The target is a HicB-like antitoxin domain-containing protein from Lysobacter: MQYFAFVERDANRRYSITLPDFPGCVTEATSLSGITDAAQQAVSVHLARCVTPLGKPLRAEMLPPSFDTREGYWMLVDMAPVIETYPPGVGW

The starting binder is an antibody Fv: VH: QVQLKESGPGLVAPSQSLSITCTVSGLSLTNNNINWVRQPPGKGLEWLGMISYAGRETYNSTLKSRLSISKDNSKSQIFLKMNSLQTIDDARYYCVRIFGGGNYFDYWGQGTLVTVSA VL: QAVVTQESALTTSPGETVTLTCRSSTGIDLSAVLVNWVQEKPDHLFTGLIGATDSRIPGVPARFSGSLIGDKAALTITGAQTEDEAIYFCALQYELRYVFGGGTKLTVL

A model of the two together, with the target as the first chain:
């Protein structure tokens, strides 16, 4: 279960992480090695409060073009640990 | 009516293994996450780990090397195994449903007391 | 590995508002975690109260509410009742794992 994350490094050596598949889901990590864990945690919090059904992961051609002008990069994050904890079709 | 019931050995010798069975009724294990929590006598709660509806296992990082959680969906049973027990492992052991949406600790078993004989 | 800290004991009176708190020793931003509150009554009777920091579990009395206040998570009982005398635990969900606080003994006199 791979999802795109947009990663930007800020002036304080922090990494901003945006997950377009989850509206409003933005978080930070303090190291490159922490990005996956930070993204998974942010999606866990998002899904605990979200009432919208999860759709299919965005493909590369579906990514918002507004990111094309930003100084960052796309990476894939495995969300299986989070998604496999949220039963399908069950709100809360 | 949802019920969770733990069945364990009561007494365990030091350095031996603990096996506890949680039997669930009123819930399907293919749609629910079951967690293990313990409470030492006169002390607080400690989360041990979880097995998700999808079969994903997650463990307390300090206990991970001694723990194993498994399930049998068709028998509605969840199994906790802990190796190398010592007296610090004396506790009441609970299985608990944590509901994914909202992360609620809403259905608790009665717990089973485990004593490691000194 | 976070340590989760709660008041060891609090005393209130029927009808008063009391706030129990829950904090992480590692300085984790609590808006980035999920906080749960659980009540323990004699003899090992556990009842969930709050999930996802501020969501009341169905059937839980409206006098119970969850929130964030500064660097702490809070359980507020508005108009405490004698049956609210219990031990209250918070649990933080972080890195897909749970850590319980030490529990607060609430006395209602």
């Amino acid at each position: 279960m791979q999802y795109f994350a947009f990663v930007e490094r800020d002036a304080n050596r922090r990494y901003s992480i945006t997950l377009p598949d989850f509206p409003g889901c933005v978080t930070e990590a303090t190291s490159l090695s922490g990005i996956t864990d930070a993204a998974q945690q942010a999606v866990s919090v998002h899904l605990a409060r979200c009432v919208t059904p999860l759709g299919k992961p965005l493909r590369a051609e579906m990514l918002p073009p507004s990111f094309d002008t930003r100084e960052g990069y796309w990476m894939l994050v495995d969300m299986a640990p989070v998604i496999e904890t949220y039963p399908p079709g069950v709100g809360w | 009516q949802v019920q969770l019931k733990e069945s364990g050995p009561g007494l365990v010798a030091p350095s031996q293994s603990l096996s506890i069975t949680c039997t669930v009724s009123g819930l399907s294990l293919t749609n629910n996450n079951i967690n293990w929590v313990r409470q030492p006598p006169g002390k607080g709660l400690e989360w041990l780990g979880m097995i998700s509806y999808a079969g994903r296992e997650t463990y307390n990082s300090t206990l991970k090397s001694r723990l194993s959680i498994s399930k049998d969906n068709s028998k509605s049973q969840i199994f906790l195994k802990m190796n190398s027990l010592q007296t610090i492992d004396d506790a009441r052991y609970y299985c608990v449903r944590i509901f994914g949406g909202g992360n609620y600790f809403d259905y608790w078993g009665q717990g089973t007391l485990v004593t490691v004989s000194a | 590995q976070a340590v989760v800290t709660q008041e060891s004991a609090l005393t209130t009176s029927p009808g008063e508002t009391v706030t129990l708190t829950c904090r992480s020793s590692t300085g984790i931003d609590l808006s980035a975690v999920l906080v749960n509150w659980v009540q323990e009554k004699p003899d090992h009777l556990f009842t969930g109260l709050i999930g996802a920091t501020d969501s009341r579990i169905p059937g839980v009395p409206a006098r119970f509410s969850g929130s964030l206040i500064g660097d702490k998570a809070a359980l507020t009982i508005t108009g405490a009742q004698t049956e609210d005398e219990a031990i209250y635990f918070c649990a933080l969900q972080y890195e897909l794992r749970y850590v319980f606080g030490g529990g607060t003994k609430l006395t209602v006199l």

In the starting complex, the heavy chain meets the target's helical residues P81 to T85 and the stretch that follows, out to W92. The light chain lies mainly along another target helix, bearing Q41, S44, V45, A48 and R49. Residues are numbered sequentially along each chain, not by an antibody convention. Every structure and every verdict on binding here is computed rather than measured.

## Mutant 1

Heavy-chain Y53T/G100A is evaluated with light-chain Y94K/L96D, and the result is predicted to bind far more loosely than the parent, here the starting design. In the parent, heavy-chain Y53 lies along target E84 to P88 and G100 grazes that stretch, while light-chain Y94 rests on target Q41 and L96 on target P81 and V82. The mutant cannot be placed reliably. Losing rings and putting a charge beside nonpolar residues are plausible costs, but no one swap can be blamed.

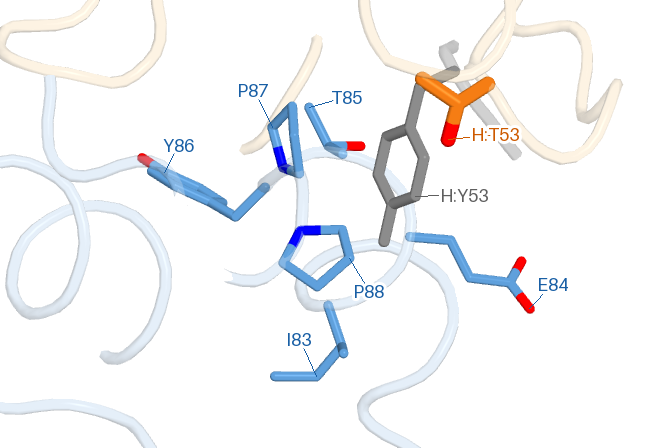
Heavy-chain Y53T is laid onto the parent's pose, with the old side chain gray, the new one orange and target I83 to P88 blue. Dashes in these pictures mark polar contacts in a single prediction; the description keeps to bonds found in a majority of the models.

## Mutant 2

Set against the parent, heavy-chain R56Y shows inferior predicted binding. Both side chains at this CDR-H2 position touch target P81, but only arginine forms a salt bridge with target E84. The missing charge pair probably explains the decline.

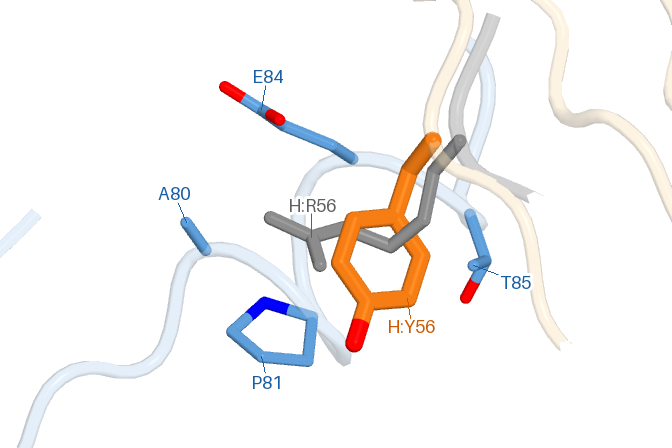
Heavy-chain R56Y is shown with target A80, P81, E84 and T85.

## Mutant 3

The expected effect of heavy-chain N103F on affinity is severely detrimental. This CDR-H3 asparagine only brushes target A48 and Y86, and the mutant has no dependable pose, so the contacts do not explain the loss.

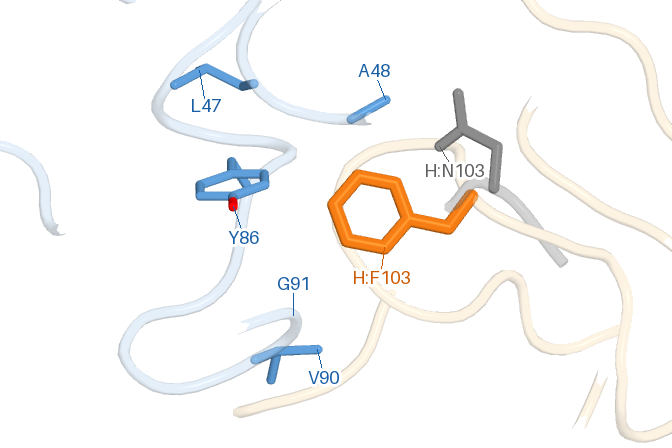
Heavy-chain N103F is shown with target L47, A48, Y86 and V90.

## Mutant 4

Heavy-chain R56T/G101E gives a looser modelled binder than the parent. T56 hydrogen-bonds to target E84 but cannot replace the salt bridge. In CDR-H3, E101 replaces a barely engaged glycine and sets an acidic side chain against nonpolar target V51. Elsewhere, heavy-chain S52 gains packing on target T85, while heavy-chain Y104 loses target W92. Either swap could be responsible.

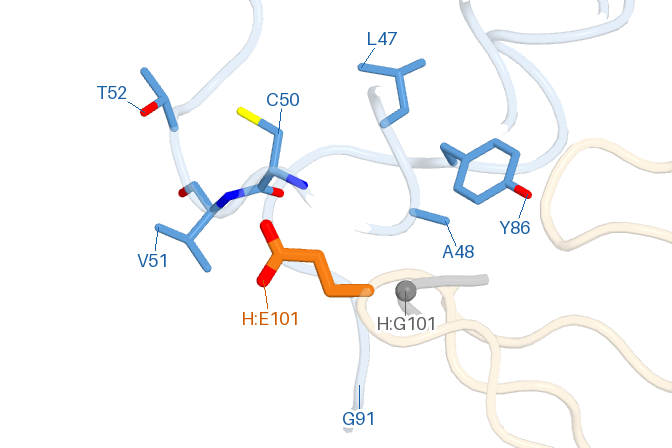
Heavy-chain G101E is shown with target L47, A48, V51 and Y86.

## Mutant 5

Compared with the parent, heavy-chain A54W/R56Y is far inferior in predicted binding. No trustworthy pose emerges. Because R56Y alone costs less, the tryptophan probably adds harm: heavy-chain A54 sits against target E84, where a bulky ring may not fit.

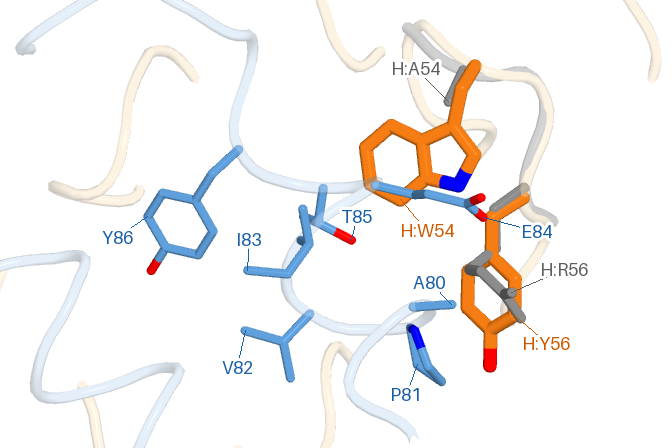
Heavy-chain A54W/R56Y is laid onto the parent's pose beside target A80 to Y86.

## Mutant 6

Heavy-chain R56F with light-chain L96V is expected to reduce affinity sharply. Phenylalanine cannot form the salt bridge to target E84, and valine has less reach than leucine toward target P81 and V82. Both explanations are tentative, since the mutant's placement is uncertain.

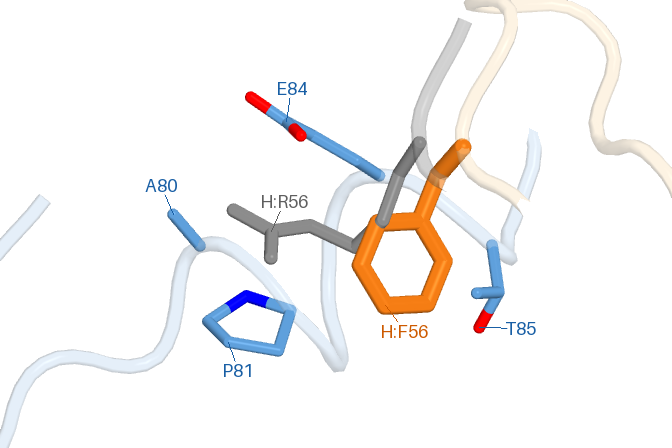
Heavy-chain R56F is shown with target A80, P81, E84 and T85.

## Mutant 7

Heavy-chain Y53F/G102P yields a tighter predicted binder than the parent. In CDR-H2, F53 gives up tyrosine's hydrogen bonds to the backbone of target I83 and Y86 but still covers E84 to P88. In CDR-H3, P102 packs against target W92, which glycine only grazed, and may also stiffen the loop. Heavy-chain N33 and S52 gain packing on target T85, and light-chain S31 gains a backbone hydrogen bond to target R49. The contributions of the swaps cannot be separated, and both pass into the new parent.

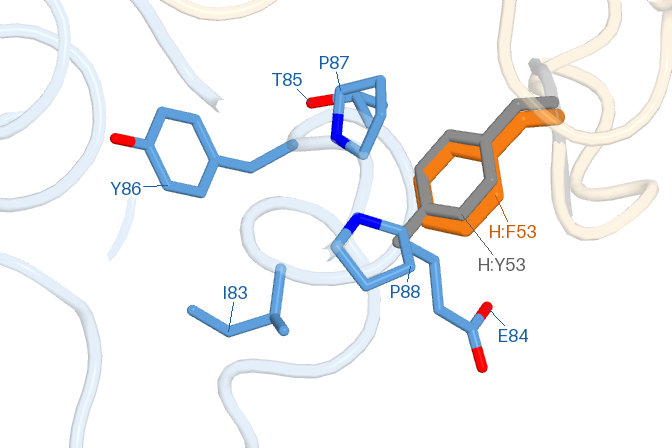
Heavy-chain Y53F is shown with target I83 to P88.

## Mutant 8

Against this parent, light-chain L96P has far inferior computed binding. L96, in CDR-L3, touches target Q40, P81 and V82, and its backbone hydrogen-bonds to target Q41. Proline lacks an amide hydrogen and restricts the backbone, so it may disrupt both kinds of contact, though no reliable pose confirms this.

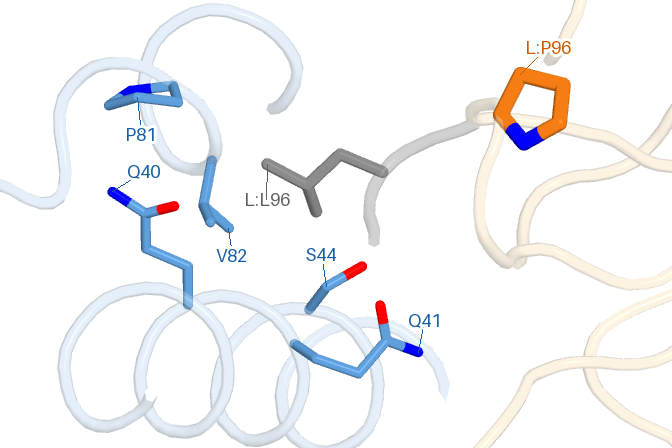
Light-chain L96P is laid onto the parent's pose beside target Q40, Q41, S44, P81 and V82.

## Mutant 9

The predicted effect of heavy-chain G100F on affinity is beneficial. Glycine at this CDR-H3 position scarcely reaches target T85 and P87. Phenylalanine lies against target Y86, P87, V90 and W92 and adds a backbone hydrogen bond to Y86. Covering this nonpolar patch apparently outweighs losing the bond from light-chain S31 to target R49. The mutant becomes the parent.

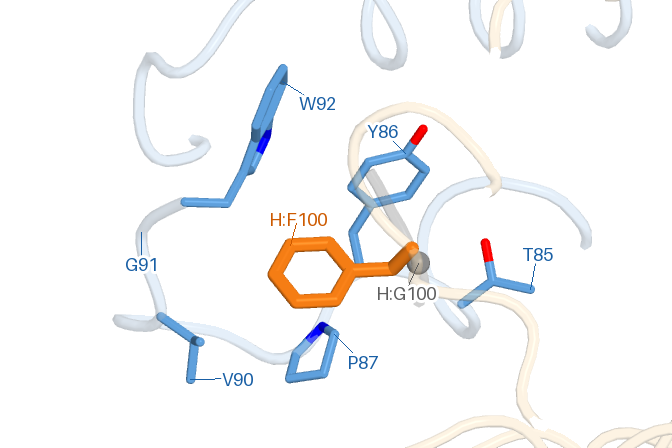
Heavy-chain G100F is shown with target Y86, P87, V90 and W92.

## Mutant 10

Heavy-chain R56M/G101N/P102V with light-chain A52I produces a much looser predicted binder. The heavy-chain swaps replace the residues that pair with target E84, hydrogen-bond to target Y86 and rest on target W92, respectively. Light-chain A52 only skims target A48 and R49. Without a credible pose the cause stays open, although losing the arginine's charge is a likely contributor.

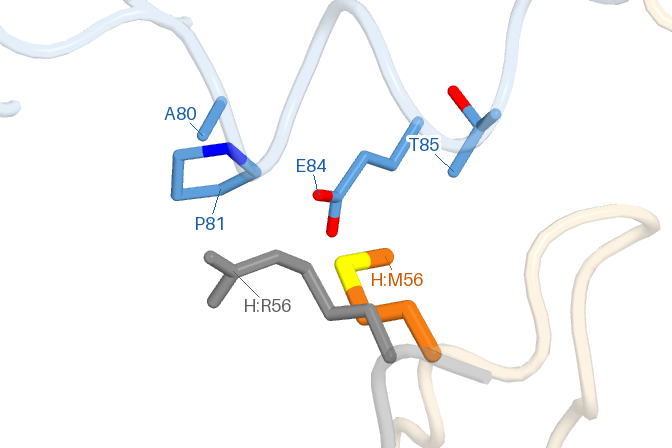
Heavy-chain R56M is shown with target A80, P81, E84 and T85.

## Mutant 11

Set beside the parent, heavy-chain F99V/G101V is inferior in modelled binding. F99 leans on target W92, whereas V99 finds no steady partner. V101 trades glycine's backbone hydrogen bond to target Y86 for faint contact with target L47, A48 and V51. Neighboring heavy-chain F100 loses its own bond to Y86 and its contact with target V90, suggesting that the loop shifts.

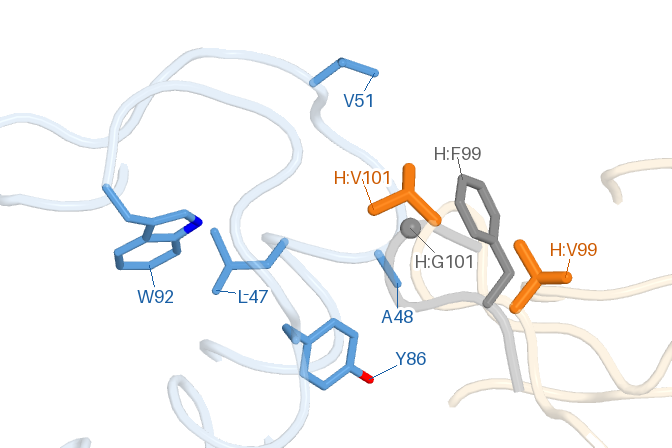
Heavy-chain F99V/G101V is shown with target L47, A48, V51, Y86 and W92.

## Mutant 12

Heavy-chain G101V alone is expected to be detrimental to affinity. Valine gains contact with target A48, but heavy-chain positions 100 and 101 both lose their backbone hydrogen bonds to target Y86, and heavy-chain N33 and S52 stop packing against target T85. In this parent, the added side chain seems to unseat more than it contributes.

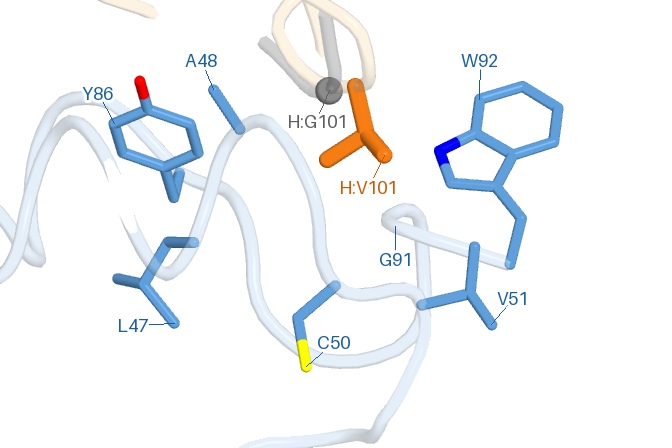
Heavy-chain G101V is shown with target L47, A48, V51, Y86 and W92.

## Mutant 13

Heavy-chain F100L makes a far looser predicted binder than the parent. Leucine touches target T85 and Y86 but gives up P87, V90, W92 and the backbone bond to Y86. Heavy-chain P102 also loses target W92, and light-chain L96 loses target Q40. Hydrophobicity alone appears insufficient here, and the patch probably needs the breadth of a ring.

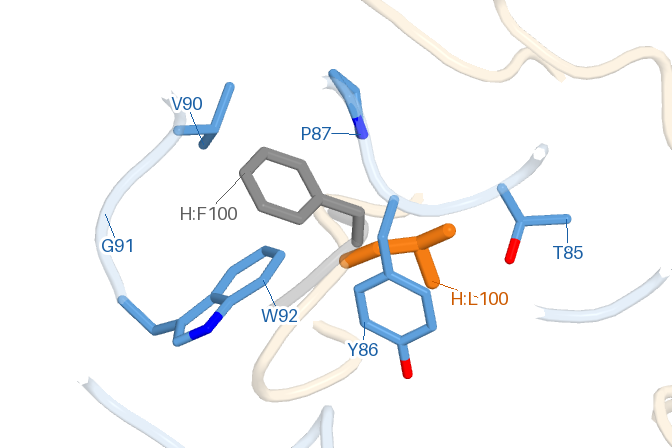
Heavy-chain F100L is shown with target T85, Y86, P87, V90 and W92.

## Mutant 14

Heavy-chain G101V with light-chain A32R/Q93F/Y94H is set against the parent, and its predicted binding is superior. In CDR-L1, R32 keeps alanine's backbone bond to target Q41 and reaches a target strand, hydrogen-bonding to T27 and the backbone of V26. In CDR-L3, F93 also keeps its backbone bond to Q41 but exchanges side-chain hydrogen bonds to target Q41 and S44 for packing on S44. Light-chain H94 retains little of tyrosine's contact with Q41.

Heavy-chain V101 again lacks glycine's bond to target Y86, but now nestles against target A48, Y86 and V90. Some packing is lost elsewhere, including that of heavy-chain F99 on target W92. Since G101V alone is unfavorable, the light-chain swaps probably either outweigh it or change how it fits. All four are carried forward.

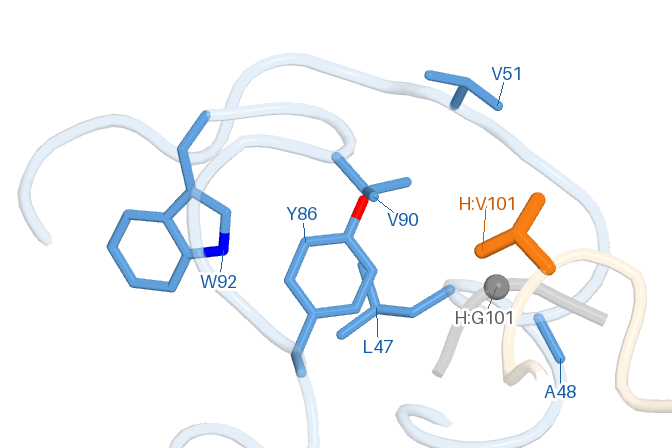
Heavy-chain G101V is shown with target A48, V51, Y86, V90 and W92.

## Mutant 15

The computed effect of light-chain L96I on affinity is detrimental. Isoleucine preserves contact with target Q40 but loses the backbone hydrogen bond to target Q41. Branching close to the backbone may disturb the geometry of that bond, and the parent is retained.

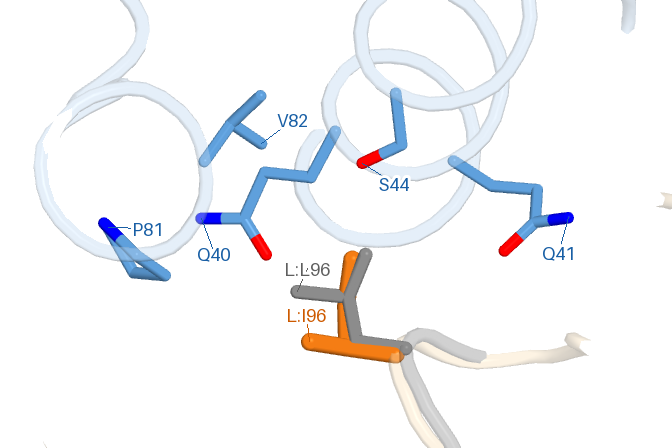
Light-chain L96I is shown with target Q40, Q41, S44, P81 and V82.

## The resulting design

The best design overall is mutant 14: VH: QVQLKESGPGLVAPSQSLSITCTVSGLSLTNNNINWVRQPPGKGLEWLGMISFAGRETYNSTLKSRLSISKDNSKSQIFLKMNSLQTIDDARYYCVRIFFVPNYFDYWGQGTLVTVSA VL: QAVVTQESALTTSPGETVTLTCRSSTGIDLSRVLVNWVQEKPDHLFTGLIGATDSRIPGVPARFSGSLIGDKAALTITGAQTEDEAIYFCALFHELRYVFGGGTKLTVL

It carries heavy-chain Y53F/G100F/G101V/G102P and light-chain A32R/Q93F/Y94H. Its interface is modelled with confidence, and its predicted binding is far better than that of the starting design.

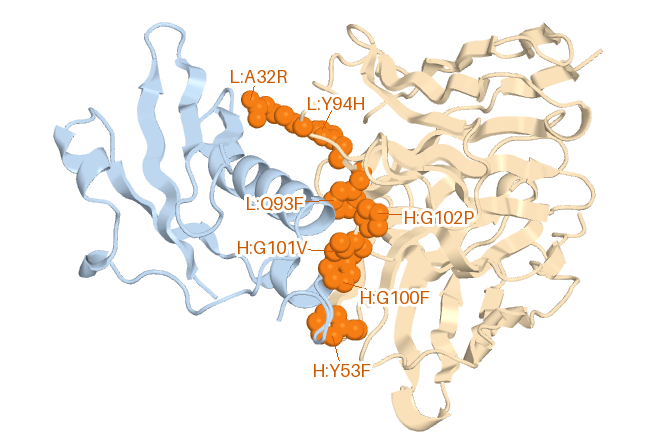
The whole final complex shows the target in pale blue, the binder in pale orange and the side chains that differ from the start as orange spheres.

On the heavy chain, the predictions favor aromatic rings at 53 and 100 against the target loop around Y86 and P87, arginine at 56 opposite target E84, and probably a small residue at 54. Heavy-chain N33 and S52 supply hydrogen bonds to the target backbone. On the light chain, the predictions favor leucine at 96 and intact backbone bonds to target Q41. Light-chain R32, F93 and H94 with heavy-chain V101 are supported only as a set, as are heavy-chain F53 and P102.

The predictions argue against removing the charge at heavy-chain 56, trading the ring at heavy-chain 100 for leucine, placing phenylalanine at heavy-chain 103, introducing heavy-chain V101 alone, or putting proline or a beta-branched residue at light-chain 96.